# Side-chain replacements in a nanobody designed against ferrous iron transport protein A

The target is bacterial ferrous iron transport protein A: MMTISLIKLHEGDEAKVESIAAGKDATKRLYEMGLNTKARISVLKNDFGPVLASVNGNKIAIGRGLAEKVMVQKTEKEEGNRDE

The starting nanobody, numbered sequentially along its chain: EVQLVESGGGLVQAGGSLRLSCAASGFLFSDYLTTWYRQAPGKEREWVAAIEIVDITSYADSVKGRFTISRDNSKNTVYLQMNSLKPEDTAVYYCNVLRNAIGAPIEDYWGQGTQVTVSS

Computed backbone of the complex, before any changes:
Amino acid sequence: MMTISLIKLHEGDEAKVESIAAGKDATKRLYEMGLNTKARISVLKNDFGPVLASVNGNKIAIGRGLAEKVMVQKTEKEEGNRDE
Amino acid sequence: EVQLVESGGGLVQAGGSLRLSCAASGFLFSDYLTTWYRQAPGKEREWVAAIEIVDITSYADSVKGRFTISRDNSKNTVYLQMNSLKPEDTAVYYCNVLRNAIGAPIEDYWGQGTQVTVSS
């Protein structure tokens, strides 16, 4: 089980939010952006500046300071929507 | 109409200080992620520092301990205090703002840039 900061993910990575390692105001802001526990994240860009991500299907930009505080579990891309 | 105006650039000797300003009209900085970038001739644009709508700040490794980003909501202005400047800090500095809300398009605005030149 590997929990890492969102800032460490790369373009194309998918993950679920495990926890927010931040104070009250930052946690509230992250929840307002959809980054609650169990939210699904797909990283669209993480090269410079803000992390661009799809959160529950909505595109958002997450500043690196906030993104650093989002602890996620990186997920495999075959989460039960394939017939095998 | 949304406008961003950077100011405070100039020529300074190495070891010196400058404070850049990014003044906004048409929106409130308290609703936006604000980021400073810089670009030297012939190089890719480089992320420098950011301030969230909460009090969280972040910095590129190359400027940590020397640069400080801050926001004055009463003046609707974001600042970049640059201390211990090095010739490597020479670049055009750009202010960028991003706003997003669930279910809405990302708003992305840039200023015109302000030149910082650090001589040895």

All structures and binding outcomes here are computed predictions, and none has been measured in an experiment.

## Design 1: L98F

Q: Could you tell me whether L98F improves this binder's affinity for the target?

A: No, predicted affinity is steady, and the starting design remains the baseline. In the binder's CDR3 loop, L98 rests against target P50. The larger phenylalanine also reaches target L52 and A61. Elsewhere, binder Y37 takes over from W47 against target F48, while binder E52 and V54 lose their packing against target G63 and A26, respectively. These gains and losses may cancel.

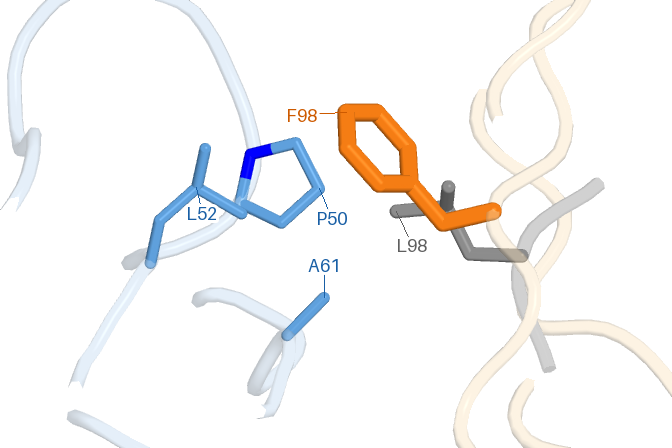
L98F is shown with the old side chain in gray, the new one in orange, and target P50, L52 and A61 in blue. In every panel, a dashed line is a polar contact in that particular model; the text counts only contacts that most of the models share.

## Design 2: I102F

Q: What is the net effect on binding when the baseline receives I102F?

A: No net effect is predicted, so the replacement is not kept. Isoleucine and phenylalanine at this CDR3 position both lie against target M33. Either offers a nonpolar surface to the methionine, and the ring finds no additional partner.

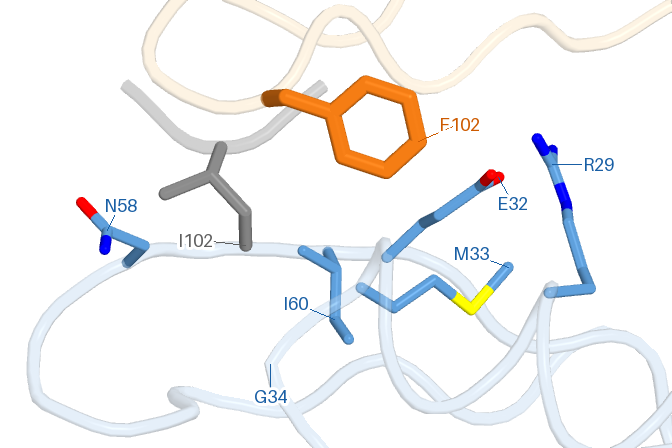
I102F is shown with target R29, E32, M33, G34, N58 and I60.

## Design 3: E52I

Q: What happens to affinity when E52I is introduced into the binder?

A: Predicted affinity falls, and E52 stays. This CDR2 glutamate hydrogen-bonds to the backbone of target G63 and sits against G63 and L66. With isoleucine, the binder cannot be placed reliably on the target. A branched, nonpolar side chain is probably a poor match for the polar backbone groups at the start of this target helix.

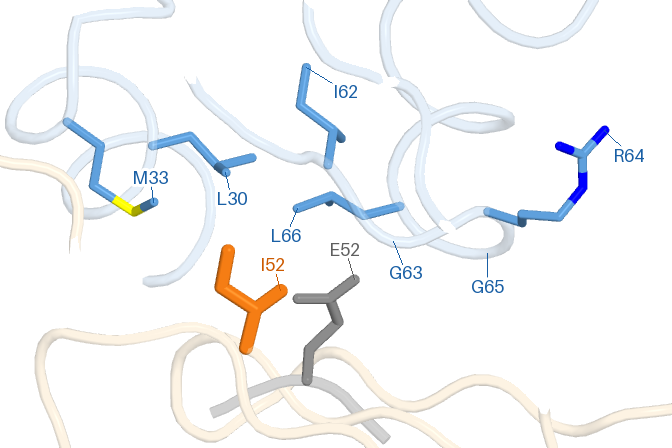
E52I is shown among target residues including I62, G63, R64, G65 and L66.

## Design 4: S58Y

Q: In the model, does S58Y tighten or loosen the complex?

A: It loosens the modelled complex and is discarded. S58, in the binder's CDR2, only grazes target R64 and G65. The tyrosine design has no dependable bound arrangement, so its contacts are unknown. There may be too little room for an aromatic ring so close to the target helix.

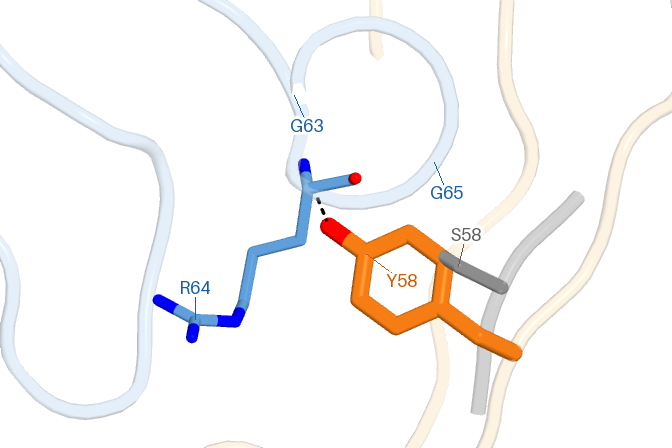
S58Y is shown beside target G63, R64 and G65.

## Design 5: L33A

Q: Tighter or looser binding after L33A?

A: Looser, by prediction, so the baseline stands. Binder L33, in CDR1, nestles against target P50 and G63, and with alanine the binder's placement becomes uncertain. Proline offers a nonpolar ring and glycine allows a close approach. Leucine plausibly fills the space between them, which a methyl group would leave open.

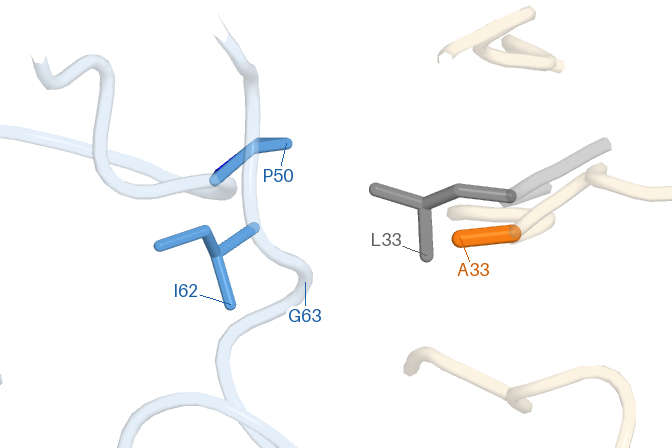
L33A is shown with target P50, I62 and G63.

## Design 6: T35R

Q: How does T35R alter the interaction between binder and target?

A: The predicted interaction is diminished, and T35 is retained. This CDR1 threonine has no lasting contact with the target, yet arginine leaves the complex without a well-defined geometry. The contacts do not explain the loss, though a long, charged side chain might crowd the nearby packing around target P50.

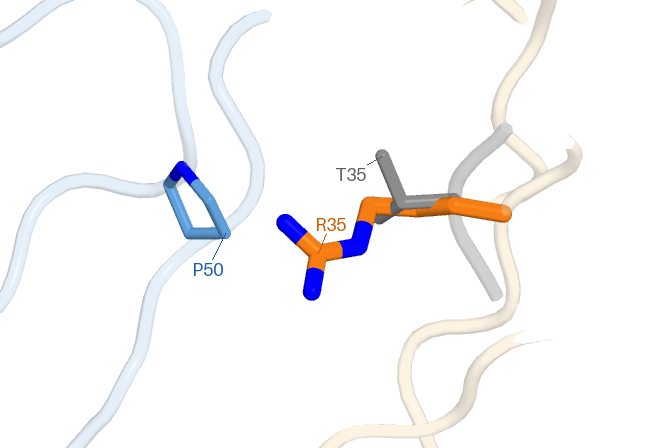
T35R is shown near target P50.

## Design 7: I102Y/I106L

Q: Does I102Y/I106L improve the binder's affinity?

A: No, computed affinity is about the same, and neither CDR3 replacement is carried forward. Binder I102 touches target M33, whereas tyrosine finds no regular partner. At binder position 106, leucine trades isoleucine's contact with target I60 for one with A61 on the same strand. The M33 contact may be dispensable, although the paired replacements could mask each other's effects.

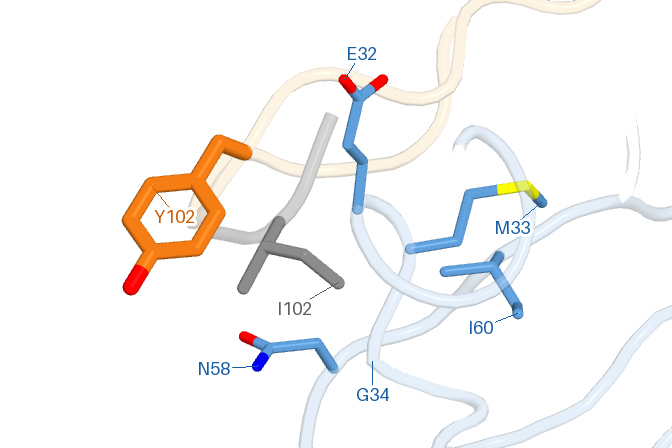
I102Y is shown with target E32, M33, G34, N58 and I60.

## Design 8: E52D

Q: What is the net effect on binding of E52D?

A: There is no net effect in the prediction, so the baseline keeps E52. The shorter aspartate loses both the hydrogen bond and the packing with target G63 but still meets target L66, and binder V54 gains a contact with target L30. Since aspartate is tolerated and isoleucine is not, an acidic or polar group here may matter more than that particular hydrogen bond.

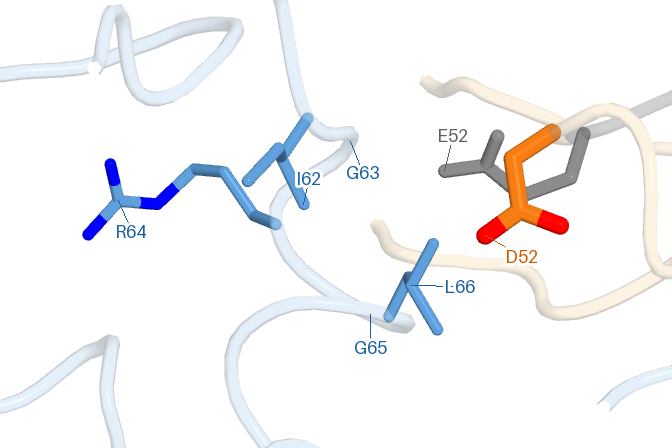
E52D is shown beside target I62, G63, R64, G65 and L66.

## Design 9: I56P

Q: What happens to affinity when the binder takes on I56P?

A: Modelled affinity falls, and the replacement is dropped. I56, in CDR2, spans two target helices, touching A26 on one and G65 and K69 on the other. The proline design yields no trustworthy placement. Proline has less reach and restricts the backbone, so lost packing, a distorted loop or both could be responsible.

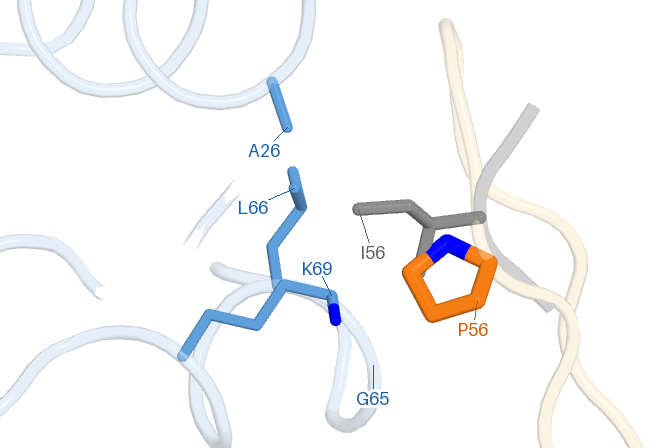
I56P is shown with target A26, G65, L66 and K69.

## Design 10: I53G

Q: Does I53G tighten or loosen the modelled complex?

A: Neither; predicted binding is essentially unchanged, and the baseline keeps I53. This CDR2 isoleucine leans on R29 in a target helix, and glycine gives up that contact. Removing the whole side chain at no evident cost suggests that it contributes little in this baseline.

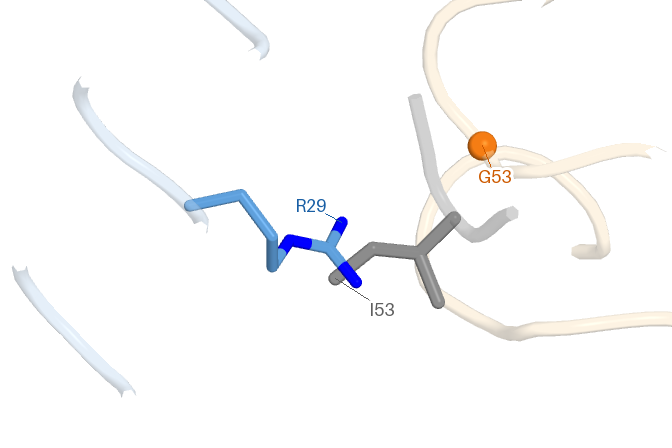
I53G is shown next to target R29.

## Design 11: G103R

Q: Is binding tighter or looser after G103R?

A: Tighter, as computed, and G103R joins the baseline. The CDR3 glycine only brushes target N58. Arginine makes no persistent target contact, and neighboring binder I102 loses its contact with target M33, so direct contacts do not account for the gain. Replacing a flexible glycine may favor a useful loop shape, but that is conjecture.

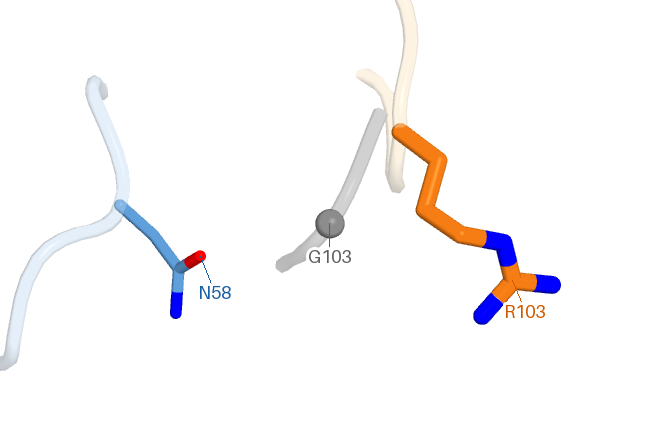
G103R is shown near target N58.

## Design 12: D55G

Q: How does D55G alter the binder's interaction with the target?

A: The predicted interaction is enhanced, and the baseline becomes D55G/G103R. Neither aspartate nor glycine at this CDR2 position holds a contact with the target. However, binder E52 gains a hydrogen bond to the backbone of target G65, and binder L98 gains packing against target A61. Glycine may let the loop turn in a way that seats E52 better, and removing a negative charge near E52 could also help.

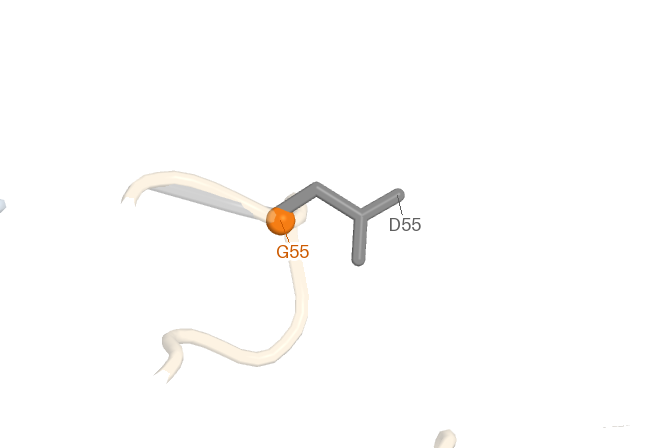
D55G is shown with no target residue close enough to draw.

## Design 13: F29L/I53V

Q: Could you say whether F29L/I53V improves affinity for the target?

A: Yes, predicted affinity improves, and both replacements enter the baseline. Binder position 29, in CDR1, has no regular target partner as either phenylalanine or leucine. In CDR2, I53 only skims target R29 in the preceding baseline, whereas valine settles against it. That fit may help, as might a subtle reshaping of CDR1. Neither replacement is tested alone, and the neutral result of I53G cautions against crediting the contact with target R29.

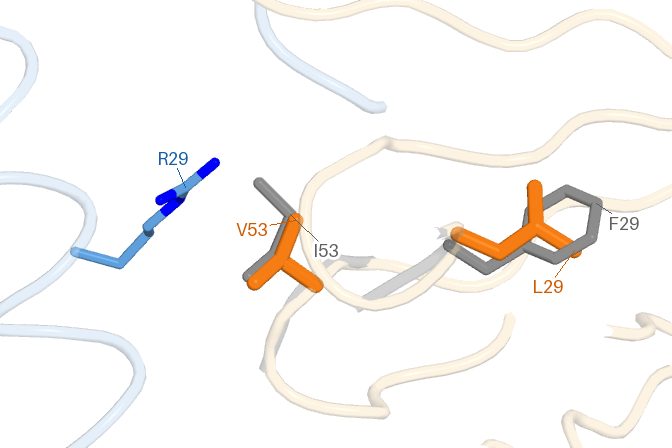
F29L/I53V is shown with target R29.

## Design 14: L98K

Q: What is the net effect on binding when the baseline is altered by L98K?

A: A net loss in binding is predicted, so L98 stays. In this baseline the leucine lies against target A61, while lysine meets target P50 instead. Binder E52 also exchanges its hydrogen bonds to the backbone of target G65 and L66 for one to G63, and binder I56 picks up target K69. Given that phenylalanine is tolerated in the starting design, the likely problem is a charge on a nonpolar patch, perhaps compounded by the shift at E52.

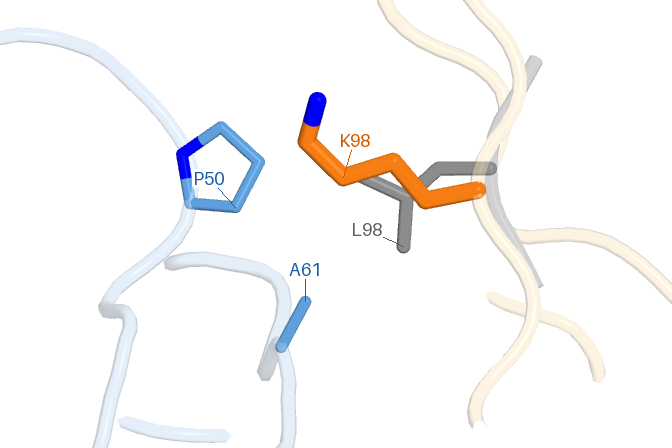
L98K is shown with target P50 and A61.

## Design 15: I106M

Q: What happens to affinity when I106M is introduced?

A: Computed affinity falls, and the baseline is unchanged. Binder I106 covers target I60 and A61. Methionine keeps these partners and adds target L52, so the contacts alone do not explain the decline. Its flexible, unbranched chain may cost more to hold in place, which would fit the tolerance of branched leucine in I102Y/I106L.

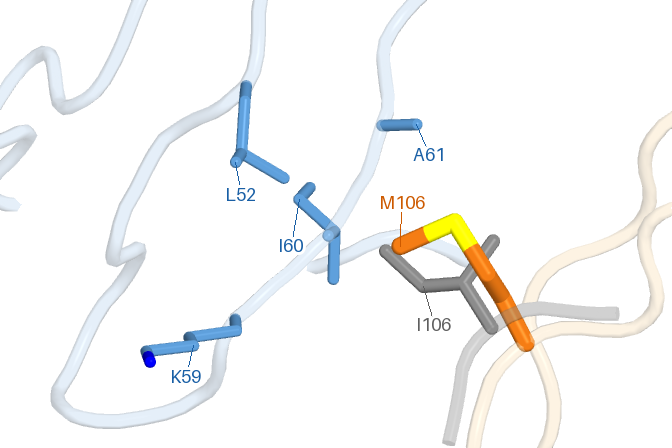
I106M is shown with target L52, K59, I60 and A61.

## Design 16: L28T

Q: In the model, does L28T make the complex tighter or looser?

A: Neither; the modelled complex is about as tight as before, and L28 is kept. This CDR1 position forms no consistent target contact with either side chain, which probably explains why a smaller, more polar residue makes little difference.

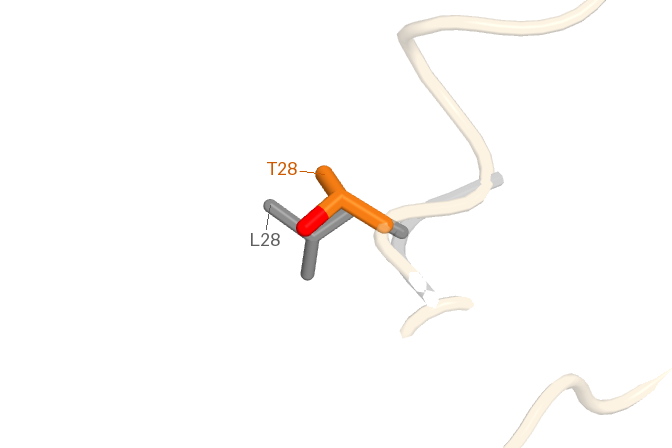
L28T is shown without target residues, as none lies near enough.

## Design 17: I56S/N100E

Q: Tighter or looser binding after I56S/N100E?

A: Far looser, by prediction, and both replacements are rejected. In the baseline, binder I56 rests on target G65, while N100 in CDR3 lies against target I60 and hydrogen-bonds to the backbone of A61. The altered binder has no reliable position on the target. Serine offers much less nonpolar surface, and glutamate swaps a neutral amide for a charged group that cannot donate a hydrogen bond. Either could hurt, and their shares cannot be separated.

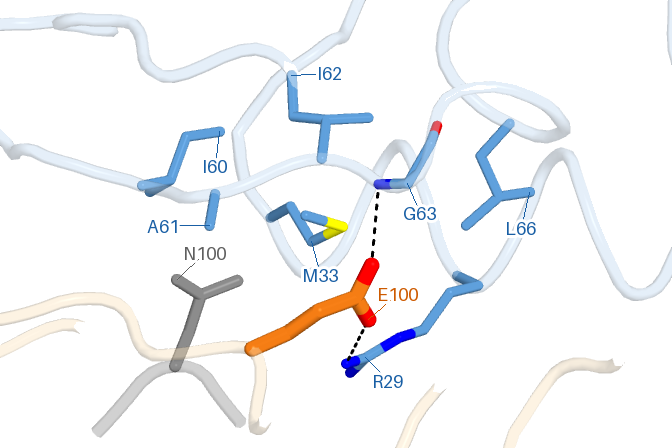
N100E is shown among target residues including R29, M33, I60, A61 and I62.

## Design 18: D108E

Q: How does D108E change the interaction with the target?

A: It leaves the predicted interaction much as it is and is not adopted. Neither acid at this CDR3 position stays in touch with the target, so lengthening the side chain while keeping its charge would be expected to matter little.

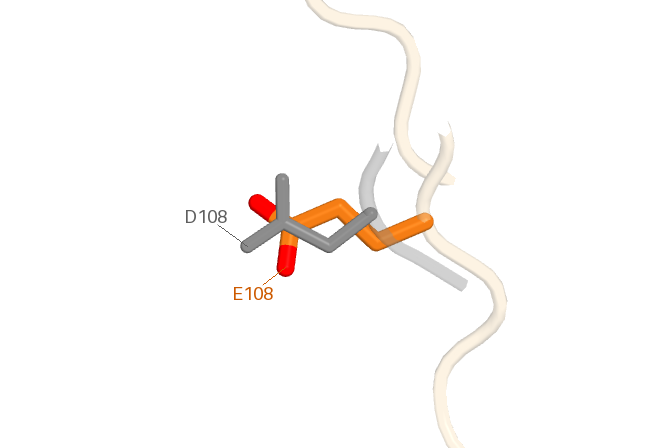
D108E is shown with no target residue within drawing range.

## The resulting binder and what the target favors

The best design is F29L/I53V/D55G/G103R. Its predicted binding is far better than that of the starting design, although confidence in the modelled interface is only moderate.

Its sequence is: EVQLVESGGGLVQAGGSLRLSCAASGFLLSDYLTTWYRQAPGKEREWVAAIEVVGITSYADSVKGRFTISRDNSKNTVYLQMNSLKPEDTAVYYCNVLRNAIRAPIEDYWGQGTQVTVSS

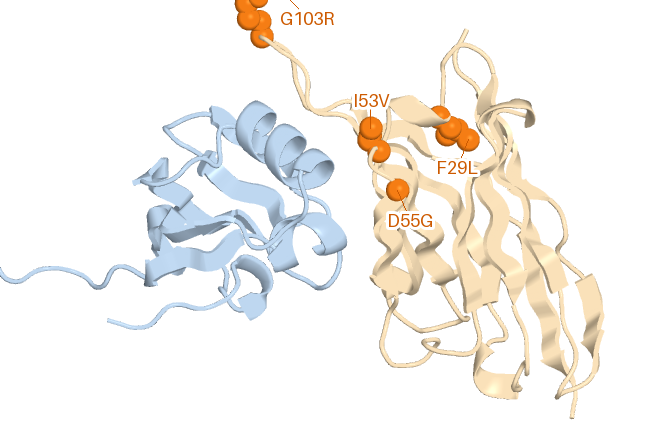
The whole final complex is shown with the target in pale blue, the binder in pale orange, and the side chains changed by F29L/I53V/D55G/G103R as orange spheres.

The predictions favor nonpolar packing around polar side chains that meet the target's backbone. Binder E52 hydrogen-bonds to target G65 and L66, and an acidic residue seems to suit that position. Binder N100 bonds to target A61 and is worth keeping as a neutral amide, though it is replaced only alongside I56.

Around them, the modelled interface favors leucine at binder position 33 against target P50 and G63, isoleucine at 56 against target G65, a nonpolar residue at 98 near target A61, and a branched aliphatic residue at 106 over target I60 and A61. Binder V53 meets target R29. The binder's framework W47 covers target F48, G49 and R64, and its V54 touches target D25, A26 and R29, but alternatives to these two are untested.

The predicted gains come from loop replacements that leave the central side chains in place: G103R, D55G and the pair F29L/I53V. Touching more target residues is not enough by itself. In the binder, the predictions argue against alanine at 33, bulky residues at 35 or 58, isoleucine at 52, proline at 56, lysine at 98, methionine at 106 and, most strongly, the combination I56S/N100E.